# Mutations in a nanobody designed against odorant-binding protein 7

Target, odorant-binding protein 7 from Culicidae: MLHEICIAESGASEELLRTCLGGTVPEDPASKCYIHCLFDKIDVVDEETGRILLDRLLYIIPDDVKQAVDHLTRECSHIVTPDKCETAYETVKCYFNAHDEVIKFCHLLVME

Starting nanobody, numbered sequentially along the chain: EVQLVESGGGLVQAGGSLRLSCVASGITYGSFVMAWYRQPPGNERDWVATILDRYTSYADSVKGRFTVSRDNAKNTLYLQMNSLEPEDTATYYCWDHKSDIWGQGTLVTVSS

All structures and binding effects described here were computed rather than measured, and may be mistaken.

## F32M

The F32M mutation reduced predicted binding, and the starting sequence remained the working design. In CDR1, F32 had rested against target L2, I5 and K41, whereas the methionine variant could not be placed reliably. A flexible side chain may have covered this largely nonpolar surface less well than a flat ring.

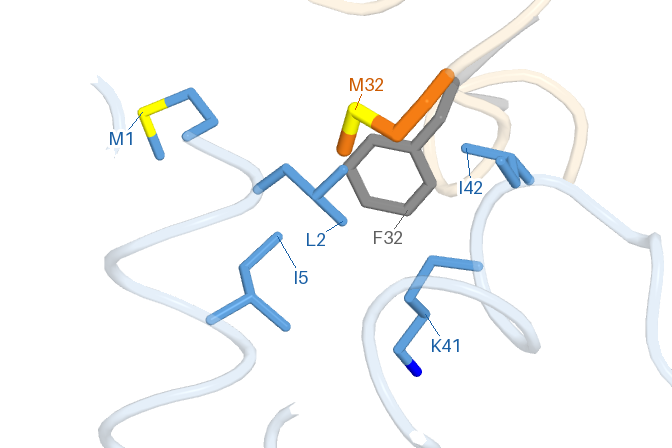
F32M near target L2, I5 and K41, with the old side chain in gray, the new one in orange and target residues in blue. In every panel, a dashed line is a polar contact in that particular model; some don't hold up in repeat predictions, and the text doesn't count them.

## Y55R

Predicted binding was also reduced by Y55R, which was not kept. This CDR2 tyrosine had lain against target L108 and M111, and arginine left the binding mode uncertain. A charged group was probably a poor partner for these hydrophobic residues.

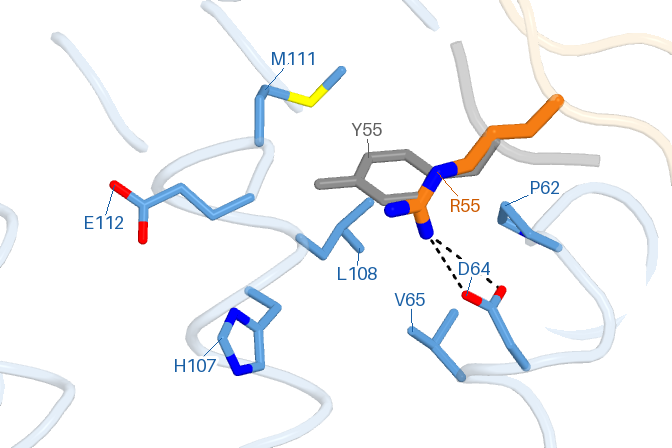
Y55R beside target H107, L108 and M111.

## R54H and Y55L

Together, R54H and Y55L improved predicted binding and gave a new working design. In CDR2, R54 had grazed target M1, E4 and M111, while H54 grazed only M111. L55 kept a light touch on target L108, and binder W95 lost contact with target Y59. These sparser contacts did not explain the gain, and neither mutation was tested alone.

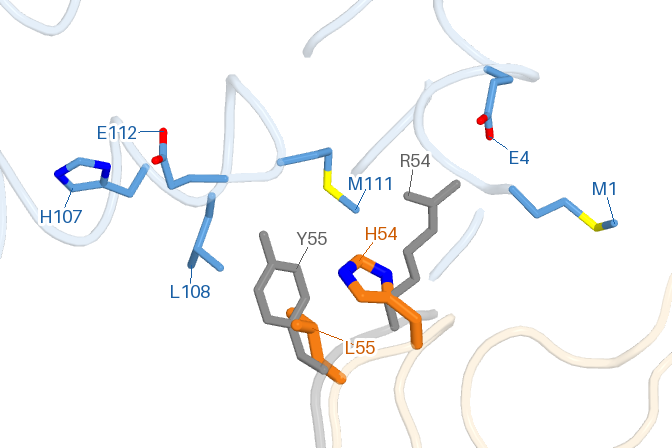
R54H and Y55L with target M1, E4, L108 and M111.

## H97K

H97K greatly reduced predicted binding and was set aside. H97, in CDR3, had hydrogen-bonded to the backbone of target I42 and leaned against target R56 and L57. With lysine, no dependable complex emerged. Losing the histidine's interactions may have been costly in this sequence background.

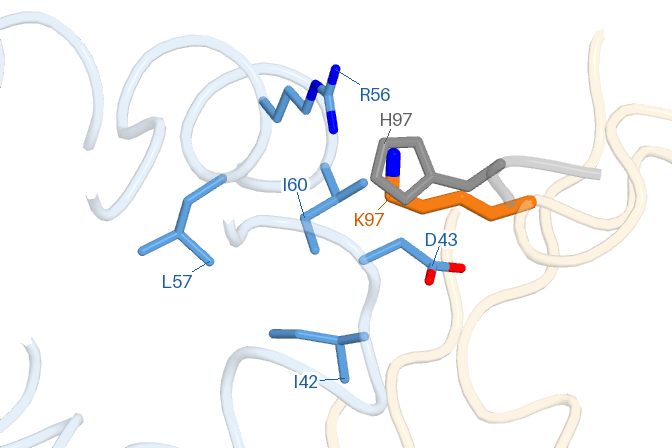
H97K among target I42, D43, R56 and L57.

## L52M and D53G

The variant carrying L52M and D53G showed a large reduction in predicted binding and was discarded. In CDR2, L52 had contacted target I42, while D53 sat against target L2 and hydrogen-bonded to its backbone. The variant's position on the target was unresolved. Glycine removed the polar side chain and may have loosened the loop, although the two effects could not be separated.

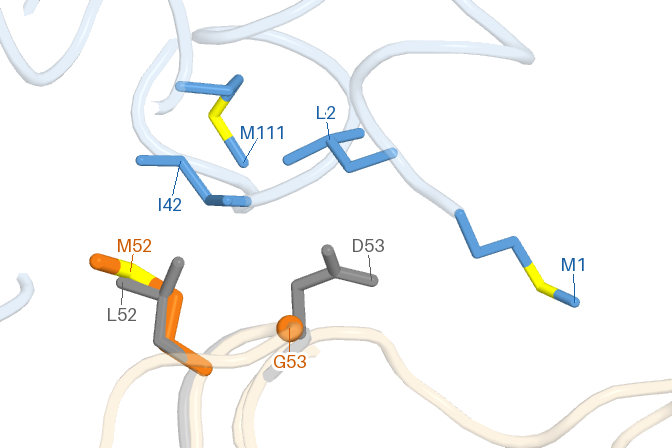
L52M and D53G near target L2 and I42, with the variant superimposed on the earlier design's pose.

## F32I and D53E

Combining F32I with D53E sharply reduced predicted binding, so the working design stood. Both original residues had met target L2, F32 through its ring and D53 partly through a hydrogen bond. No trustworthy structure showed how their replacements would sit, and the pair alone could not reveal which was responsible.

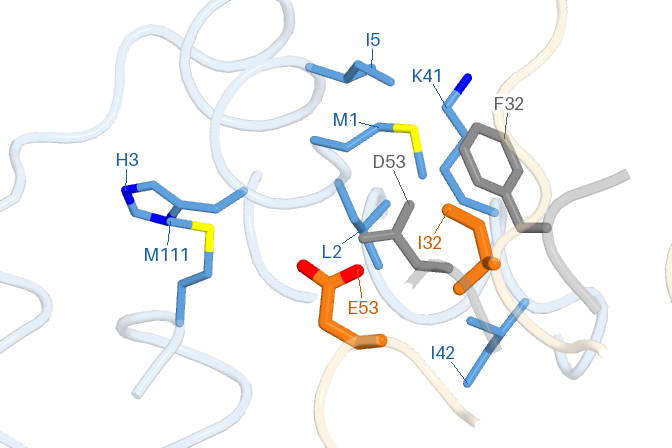
F32I and D53E with target L2, I5 and K41.

## D53E

On its own, D53E greatly reduced predicted binding and was rejected. The complex was again uncertain, so this mutation could have accounted for the preceding loss without F32I. Because glutamate preserves the charge but adds a methylene, the hydrogen bond to the target L2 backbone probably depended on aspartate's shorter reach.

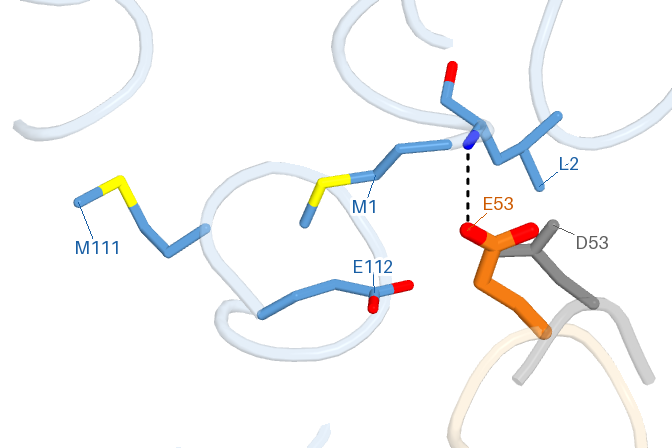
D53E next to target M1, L2 and M111.

## F32W

With F32W, predicted binding was reduced, and phenylalanine stayed in the working design. Tryptophan preserved the contacts with target L2, I5 and K41 and extended to target M1. The broader coverage offered no explanation for the decline.

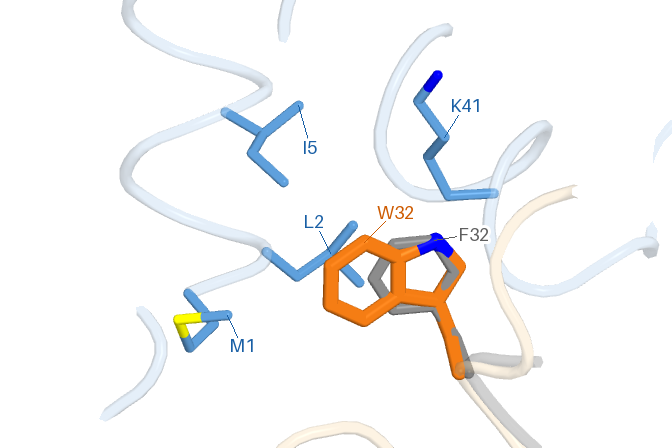
F32W against target M1, L2, I5 and K41.

## L52I

L52I improved predicted binding and was carried forward. Leucine had pressed against target I42, whereas isoleucine lightly touched both I42 and target L57. Branching nearer the backbone may have suited this hydrophobic patch or steadied CDR2, though such faint contacts left the cause unclear.

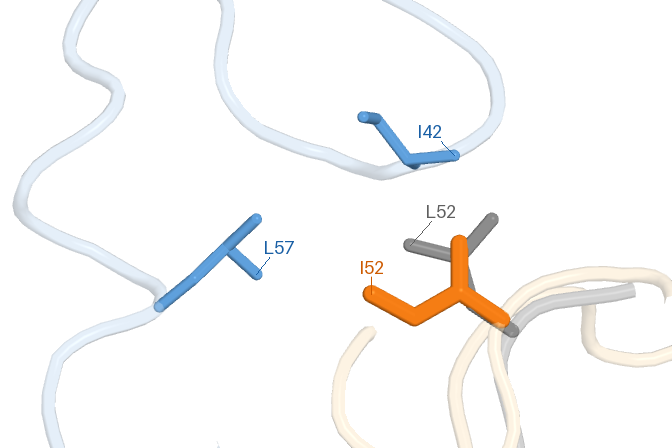
L52I with target I42 and L57.

## S57D

Introducing S57D into CDR2 reduced predicted binding, and serine was retained. Both side chains contacted target P62. Aspartate gained no charge partner there, so placing a carboxylate against the nonpolar proline ring plausibly cost hydration without compensation.

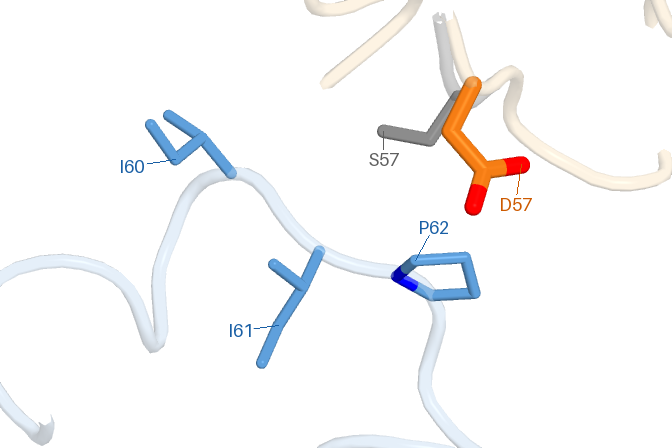
S57D beside target I60, I61 and P62.

## A35F and T50D

Predicted binding was strongly reduced by A35F with T50D, and neither was adopted. A35 in CDR1 had just reached target I60, while T50 in CDR2 lay against that residue and hydrogen-bonded to its backbone. The variant had no well-defined binding mode. Crowding by phenylalanine, a charge beside the isoleucine or loss of the threonine's hydrogen bond could each have contributed.

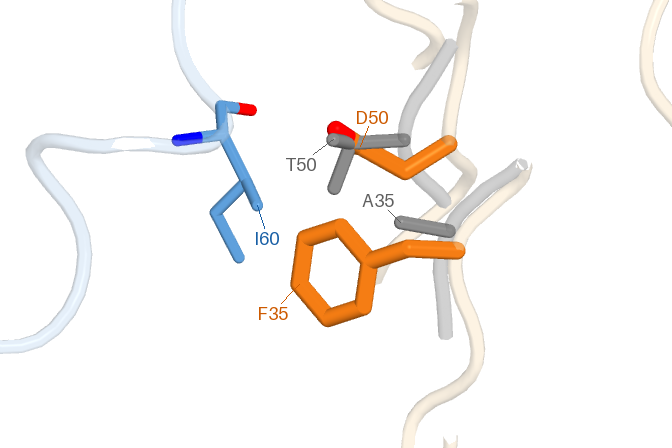
A35F and T50D around target I60, with the variant overlaid on the earlier design's pose.

## S57F

S57F improved predicted binding and joined the working design. Phenylalanine maintained the serine's contact with target P62 and also reached target V65. Aromatic rings stack favorably on proline, and the contrast with aspartate suggested that this site preferred nonpolar surface to charge.

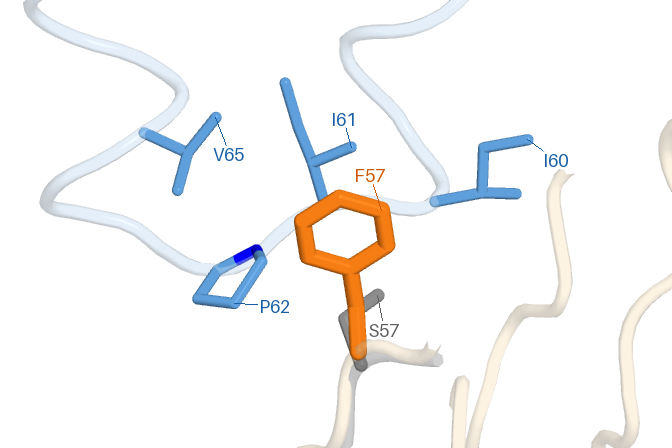
S57F alongside target P62 and V65.

## F32N and W95F

Pairing F32N with W95F reduced predicted binding, and the variant was dropped. F32 by then covered target M1, L2, I5 and K41, while N32 rested only on L2 and hydrogen-bonded to the K41 backbone. In CDR3, F95 contacted target Y59 instead of I60, the partner of W95. Lost hydrophobic contact at either position may have outweighed the new hydrogen bond.

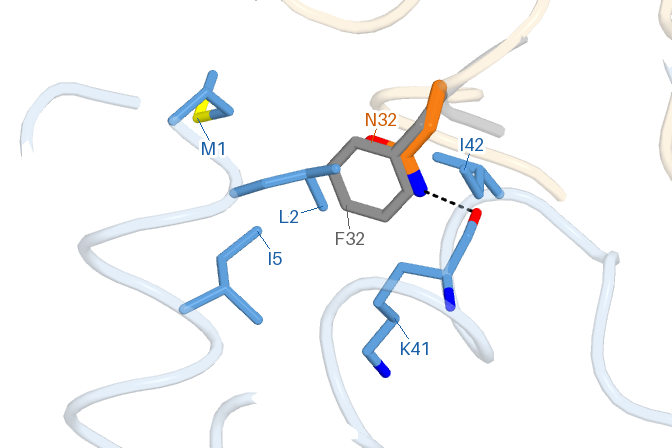
F32N near target M1, L2, I5 and K41.

## D53F

A large reduction in predicted binding followed D53F, which was not retained. Phenylalanine touched target L2, L38, I42 and L108 but gave up the hydrogen bond to the L2 backbone. Taken with the glycine and glutamate variants, this suggested that a precisely placed polar group mattered more here than added hydrophobic contact.

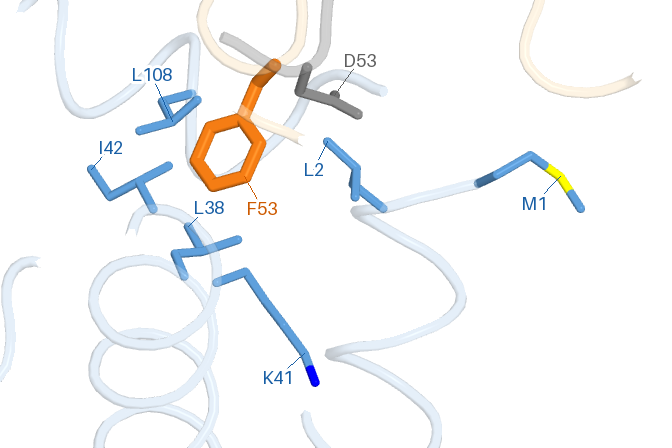
D53F among target L2, L38, I42 and L108.

## F32W and H97K

Applied together, F32W and H97K improved predicted binding and were both carried forward. W32 covered target M1, L2, I5 and K41, as F32 had. H97 had by this stage rested against target D43 and L57; K97 kept the L57 contact and formed both a salt bridge and a backbone hydrogen bond with D43. Elsewhere, binder I52 settled against target I42 and L57, binder L55 left target L108, and binder D60 approached the similarly charged target D63.

Each mutation had reduced predicted binding alone, before L52I and S57F were present. The salt bridge was a plausible source of the gain, but the roles of the pairing and the altered background could not be distinguished.

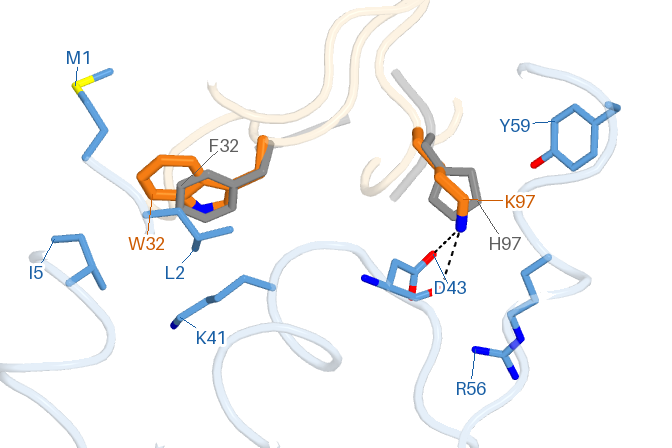
F32W and H97K with target M1, L2, I5, K41 and D43.

## W95M

W95M greatly reduced predicted binding and left the working design as it was. Like F95, methionine contacted target Y59 in place of I60, and the nanobody shifted. Framework W47 lost target I60 and I61, and binder T50 lost its hydrogen bond to the I60 backbone. Binder V33 gained target I60, and binder L55 gained target L108 and M111, evidently without compensating. The bulky indole probably helped hold the nanobody in register.

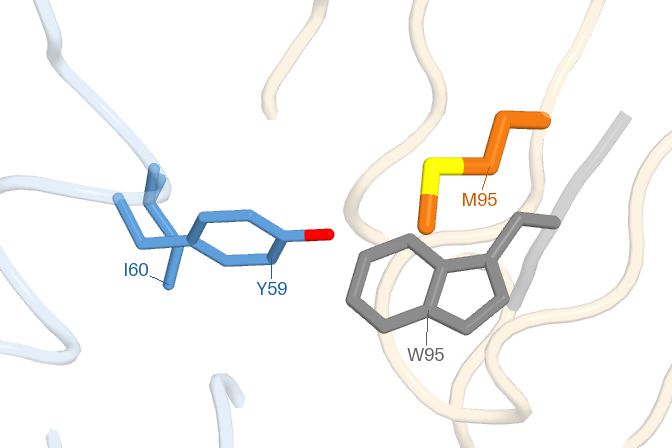
W95M beside target Y59 and I60.

## Final design and target preferences

The best design carried F32W, L52I, R54H, Y55L, S57F and H97K. Its predicted binding was greatly improved over the start, and its interface was modelled with confidence.

Final nanobody: EVQLVESGGGLVQAGGSLRLSCVASGITYGSWVMAWYRQPPGNERDWVATIIDHLTFYADSVKGRFTVSRDNAKNTLYLQMNSLEPEDTATYYCWDKKSDIWGQGTLVTVSS

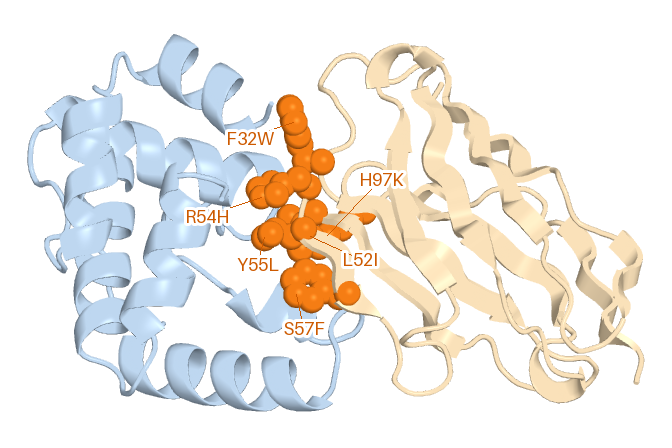
The final complex, with the target in pale blue, the nanobody in pale orange and side chains differing from the start as orange spheres.

The predictions favored hydrophobic coverage of the target loop from I60 to P62, with binder W95 against I60, W47 along the loop and an aromatic residue at position 57 over P62. Target M1, L2, I5 and K41 suited an aromatic residue at binder position 32. Target I42 was met by binder V33 and I52, small branched side chains, with I52 also reaching target L57.

Polar interactions mostly involved the target backbone, with binder D53 bonding to L2, T50 to I60 and H54 to M111. Of these, the short aspartate had the clearest support. Lysine at binder position 97 paired with target D43, but was favored only alongside W32 in the later background.

The predictions argued against replacing binder D53, shrinking W95, combining bulk at position 35 with charge at 50, or placing arginine at 55 or aspartate at 57, where the binder faced nonpolar target residues. They favored preserving the hydrogen bond to target L2 and the fit around target I60 over simply adding contacts.